# Minibinder interface with a Carnobacterium acetyltransferase

The target is an acetyltransferase family protein from Carnobacterium.

Target sequence: MKKNEINYQQATPKDYAQIIQVWKRSVLATHHFLKPEDMSSIEAEIRYWLPKMNVQVWSQSEKMIGFSAVSEDTLEMLFIDPNQIGKGYGKQILKELLSAFEVTKVDVNEQNEAAVTFYLKNGFQIATRDELDSEGRAYPILHLELTK

Starting binder: SPRLPPKEAERLRYRLRKAYVGLAARGAVRLGLADDPALLAELEAFVDAADRVVSYDDAEALLDSAREHSPLRDEIFGPEGMSGAEFVERYLR

A model of the two together, with the target as the first chain:
Amino acid sequence: MKKNEINYQQATPKDYAQIIQVWKRSVLATHHFLKPEDMSSIEAEIRYWLPKMNVQVWSQSEKMIGFSAVSEDTLEMLFIDPNQIGKGYGKQILKELLSAFEVTKVDVNEQNEAAVTFYLKNGFQIATRDELDSEGRAYPILHLELTK
Amino acid sequence: SPRLPPKEAERLRYRLRKAYVGLAARGAVRLGLADDPALLAELEAFVDAADRVVSYDDAEALLDSAREHSPLRDEIFGPEGMSGAEFVERYLR
Repeated sequence: MKKNEINYQQATPKDYAQIIQVWKRSVLATHHFLKPEDMSSIEAEIRYWLPKMNVQVWSQSEKMIGFSAVSEDTLEMLFIDPNQIGKGYGKQILKELLSAFEVTKVDVNEQNEAAVTFYLKNGFQIATRDELDSEGRAYPILHLELTK
Repeated sequence: SPRLPPKEAERLRYRLRKAYVGLAARGAVRLGLADDPALLAELEAFVDAADRVVSYDDAEALLDSAREHSPLRDEIFGPEGMSGAEFVERYLR
């Protein structure tokens, strides 16, 4: 029986507006701890970074589910449209990222408890913790590594 | 400072790249320089040089050099020109 689940493609400039909308919806649903001014700053940084990263668009039947960004062995971003949550896509996407992109590391905001739980249930462990994010904001970061 | 153990050096390189490029990206967007070729070339050179960092002294020297040449000096190092050592203490430790 044919499974019409998900596929991925390299993001191109035509995708960037939709990627930003998915990011906004996802962050509003999962990152209640972010100050509005920090969210605006981070959006601008993502717009700068999208053309410079290895970004995958994940889709089902030509509808975007979410996007990911990988740098070497590190998953820099993974955001799923909240309208697609609860359908097992996160685990399916993560499995492909681990196998095809050889991801072994992920950074996650400690305050995003659902994402932390998700990665810990899917083979990651906490390797280190920073009290501040990379730009010195008071958003603690967990640095996760894949276990054996 | 001495050469760091491999995993600690890798973490320092990762944090160095994230902090420098993150602050640069924020400054570039604020100043309307997001697509400036000279800035993009400077950031690429910084990232390449950061791959060779194996100590805090290496990171400080690279940051001091970048401060001298960056078109986003004030955005990355502040208007008073944070030293490489001050940058390490604020963002990398």

All structures and binding outcomes here come from computation, not from measurement.

## Binder helix 1: positions 14, 18 and 29

The first candidate carries V29L, in binder helix 1, and by the model it is less likely to bind than the starting design. The valine rests against target A44, whereas the leucine variant cannot be placed on the target with confidence. A longer side chain may crowd the target helix, though there is no reliable structure to confirm it. The starting design remains the running best.

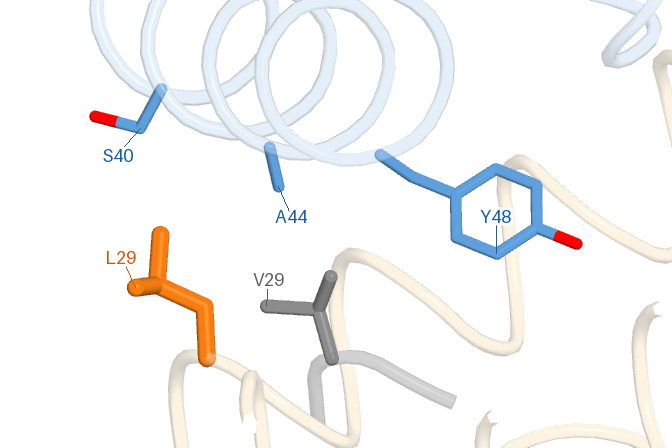
Binder change V29L near target S40, A44 and Y48, with the old side chain in gray, the new one in orange and target residues in blue. In every panel, a dashed line is a polar contact in that particular model; the description keeps to bonds found in a majority of the models.

Y14R, earlier in the same helix, makes the design far more likely to bind, according to the model. The tyrosine lies against target T74 and hydrogen bonds to E76 and D107, all on the target's strands. Arginine keeps the T74 contact and forms a salt bridge with E76. Elsewhere, binder K18 gains a salt bridge to target D107, and binder V47 settles against target Y48. A positive charge probably suits this acidic patch better than a neutral hydroxyl does. This candidate becomes the running best.

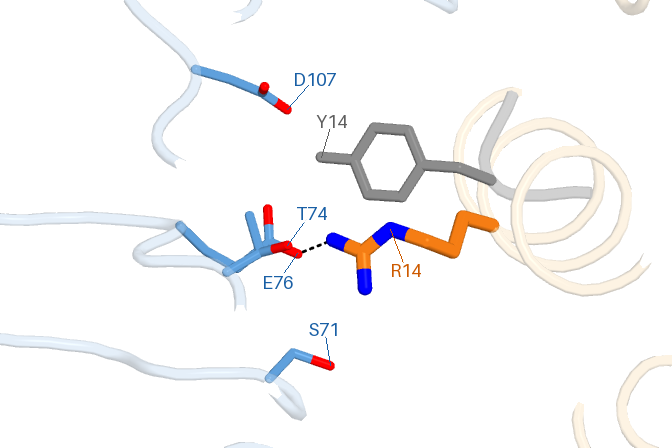
Binder change Y14R, shown with target S71, T74, E76 and D107.

With V29K added to that design, the model rates binding as far less likely. In the running best, binder V29 sits against target S40; with lysine, no dependable arrangement of the complex emerges. A long, charged side chain may be hard to accommodate so close to the target helix. Valine stays.

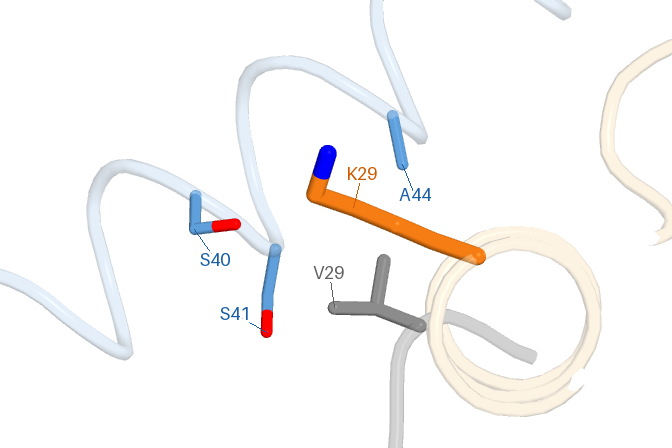
Binder change V29K beside target S40, S41 and A44.

R14F puts an aromatic ring back at binder position 14 and is predicted to be less likely to bind than the running best. Phenylalanine only grazes target E76, giving up the arginine's salt bridge there and its contact with target T74. Binder K18 also loses its bridge to target D107 and comes to lie against target S134. This supports the idea that the patch rewards charge over aromatic bulk, and arginine is retained.

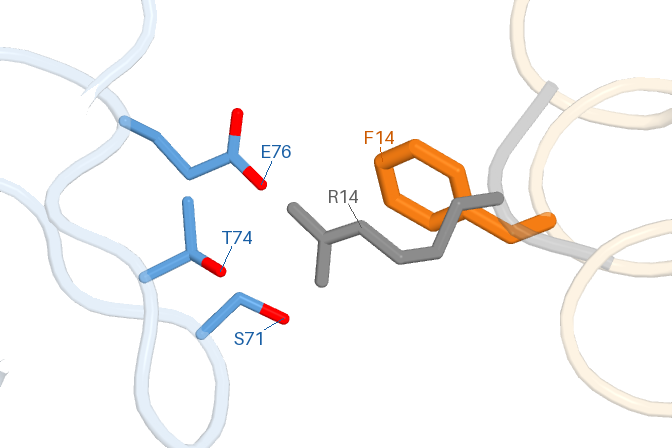
Binder change R14F with target S71, T74 and E76.

One helical turn along, K18H gives a candidate that the model finds far less likely to bind. The lysine's salt bridges to target E76 and D107 give way to a histidine contact with target W49, while binder Y91 picks up target G136. Histidine is shorter and mostly uncharged at neutral pH, so it probably cannot stand in for lysine at these carboxylates. The change is dropped.

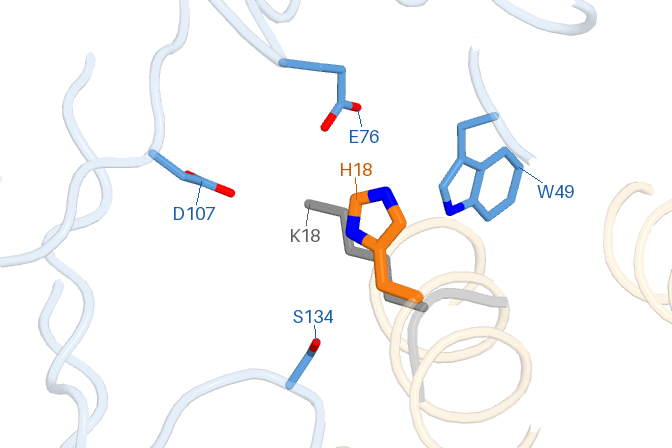
Binder change K18H among target W49, E76, D107 and S134.

## Binder positions 43 and 17, facing target Y48 and W49

L43W, in binder helix 2, leaves the design about as likely to bind as the running best, by the model. Leucine and tryptophan both lean on target Y48, and binder Y91 again gains a contact with target G136. The larger ring seems to be tolerated without adding anything useful, so the running best keeps leucine.

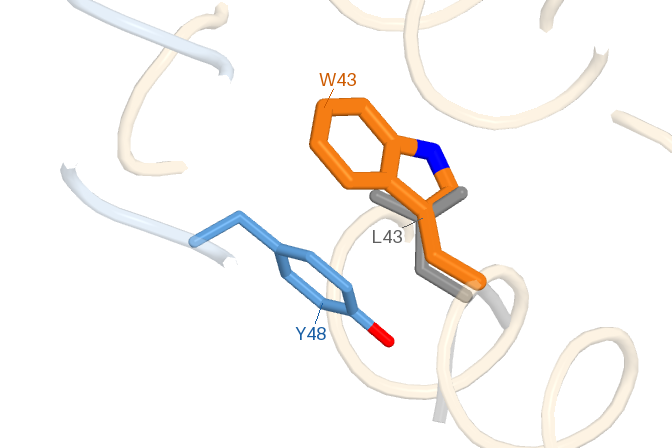
Binder change L43W next to target Y48.

The next candidate has R17V in helix 1, and its modelled chance of binding is far lower. Both side chains touch target W49, so the contacts alone do not explain the drop. One possibility is that arginine's long chain covers the indole ring in a way that short, branched valine cannot. The running best is unchanged.

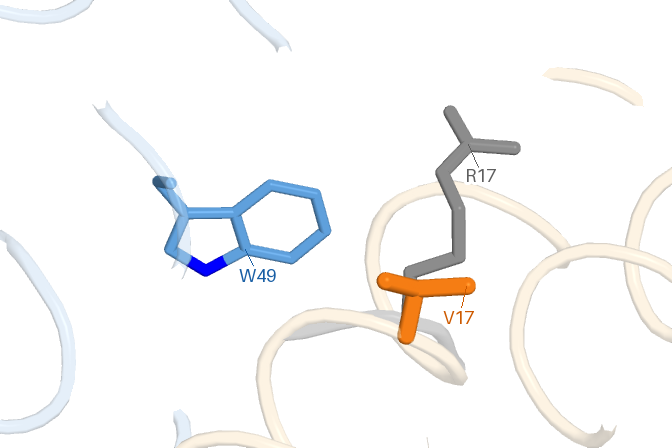
Binder change R17V and target W49.

## Along binder helix 1: positions 15, 17, 18 and 29

Making the change R15Y leaves the binder less likely to bind in the prediction. The arginine forms a salt bridge with D130 on a target strand, while tyrosine merely brushes target D130 and H143. Binder E10 gains a contact with target E72, but that apparently does not make up for the lost charge pair. Binder R15 is kept.

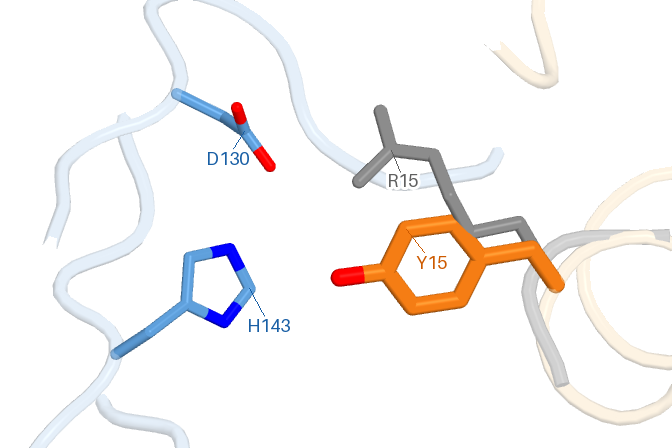
Binder change R15Y near target D130 and H143.

V29Q is far less likely to bind than the running best, by the model. Glutamine lies against target A44, where valine meets target S40. The side chain still reaches the target, so the cost may come from fitting a longer, polar group into a spot suited to a compact, nonpolar one. The change is not carried forward.

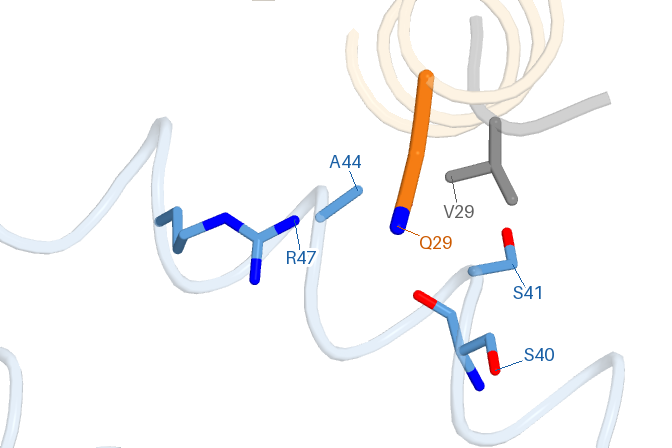
Binder change V29Q with target S40, S41, A44 and R47.

Shrinking the same residue with V29A makes predicted binding less likely. Alanine gives up the contact with target S40 and only just reaches target A44, which suggests that it underfills the space. Valine stays, ranking above the smaller alanine as well as the longer leucine, lysine and glutamine.

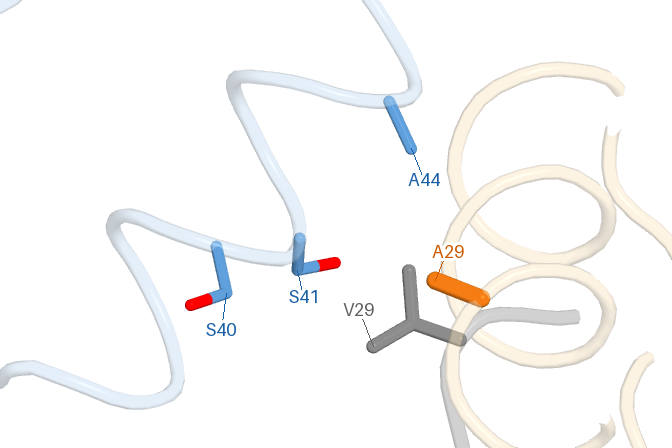
Binder change V29A opposite target S40, S41 and A44.

K18R exchanges one positive side chain for another, and the model judges this candidate less likely to bind. Arginine holds the salt bridge to target E76 but lacks the lysine's bridge to target D107. Charge alone therefore seems insufficient: lysine's small ammonium group may fit between the carboxylates better than a broad guanidinium. Keeping the E76 pairing could be why the penalty is milder than for histidine. Lysine remains.

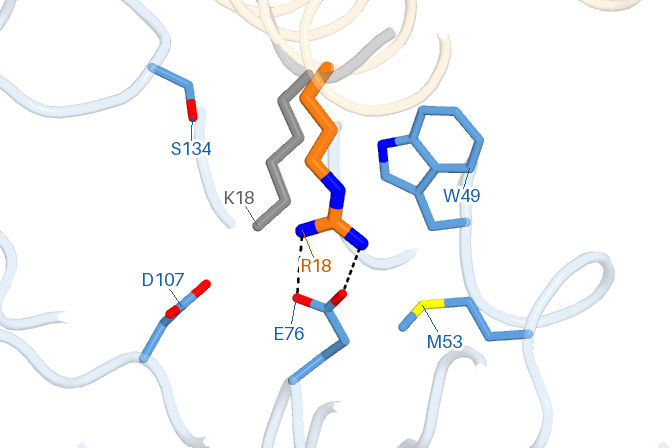
Binder change K18R, drawn with target W49, M53, E76, D107 and S134.

The opposite exchange at the neighboring position, R17K, produces a candidate more likely to bind, by the model. Lysine lies against target W49 just as arginine does, and the contacts offer no clear reason for the gain. Its flexible chain and positive tip may sit more comfortably over the aromatic ring. The running best now carries Y14R and R17K.

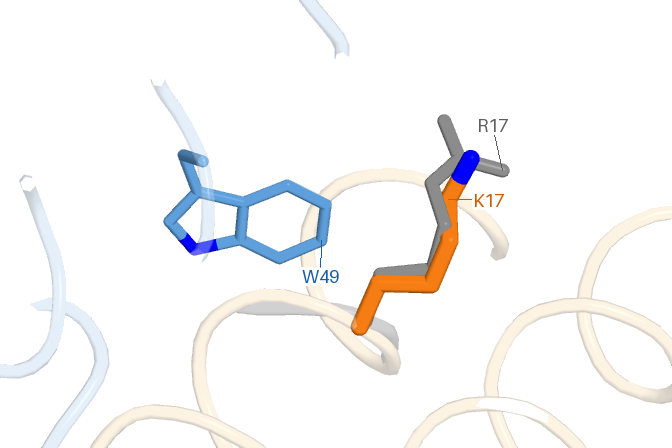
Binder change R17K alongside target W49.

With K17L at that site, binding becomes far less likely in the model. Leucine still touches target W49, so contact by itself does not account for the result. Leucine and valine both do poorly where lysine and arginine do better, which points to a need for length, positive charge or both, perhaps for a cation–π interaction. Lysine is retained.

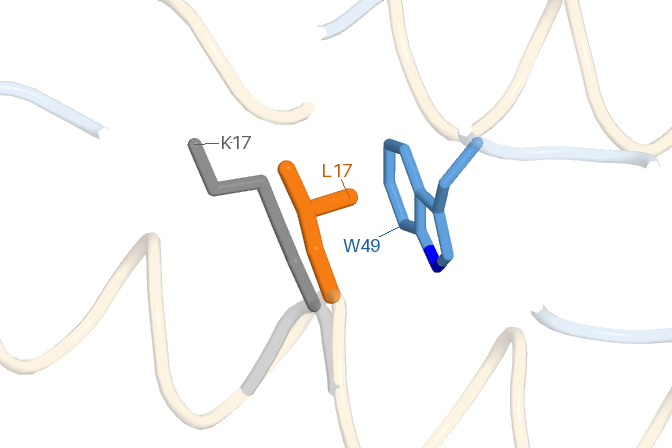
Binder change K17L beside target W49.

## Binder helix 2: position 44

E44D shortens an acidic side chain in helix 2, and the model considers the result more likely to bind than the running best. Aspartate preserves the glutamate's hydrogen bond to target Y48 and its salt bridge with target K52. New hydrogen bonds involving backbone atoms also link binder D44 and L43 to target Y48. The shorter side chain may let helix 2 sit closer to the tyrosine. E44D joins the running best.

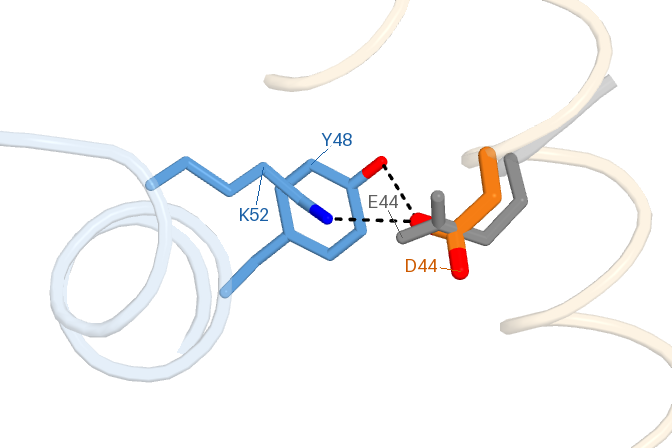
Binder change E44D with target Y48 and K52.

The candidate with D44L is far less likely to bind, by the model. Leucine resembles aspartate in shape, but its side chain can neither hydrogen bond to target Y48 nor pair with target K52. The prediction yields no trustworthy placement of this binder, so the loss of those interactions is only an inferred cause. Aspartate stays.

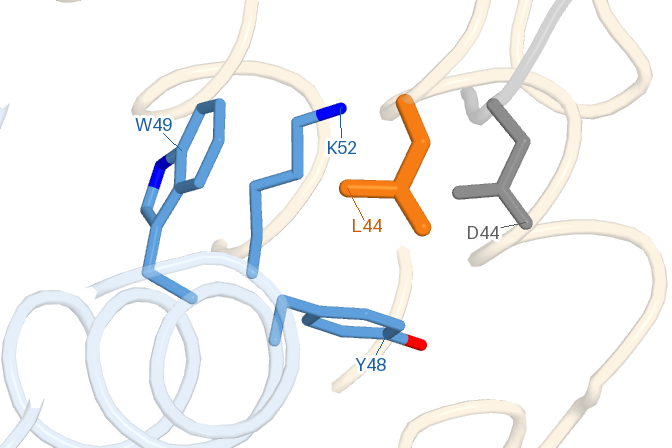
Binder change D44L near target Y48, W49 and K52.

## The whole interface

The best design overall combines Y14R, R17K and E44D. By the model, it is far more likely to bind than the starting design, and its interface is predicted with confidence.

Best binder: SPRLPPKEAERLRRRLKKAYVGLAARGAVRLGLADDPALLAELDAFVDAADRVVSYDDAEALLDSAREHSPLRDEIFGPEGMSGAEFVERYLR

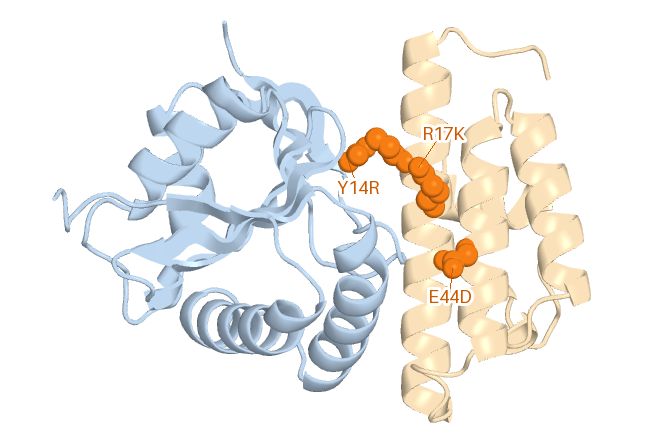
The final complex, with the target in pale blue, the binder in pale orange and the side chains changed by Y14R, R17K and E44D as orange spheres.

## What the target wants from a binder

The predictions favor positive side chains where binder helix 1 faces the target's acidic strand residues. In the final model, binder R14 and K18 each form salt bridges with target E76 and D107, and binder R15 pairs with target D130. The aromatic residues tried at these positions all rank lower, and position 18 prefers lysine even to arginine.

Around target Y48, W49 and K52, the predictions favor a long, positive side chain at binder position 17, with lysine ahead of arginine, and a short, acidic one at position 44. Valine or leucine at 17 and leucine at 44 are the choices to avoid. Binder position 43 accepts leucine or tryptophan about equally. Binder V21 and V47 supply nonpolar contact with the target's aromatic rings, although no candidate varies them.

At binder position 29, against target S40, the predictions favor the compact, nonpolar valine. Alanine and leucine both lower the predicted chance of binding, and the long, polar glutamine and lysine lower it far more.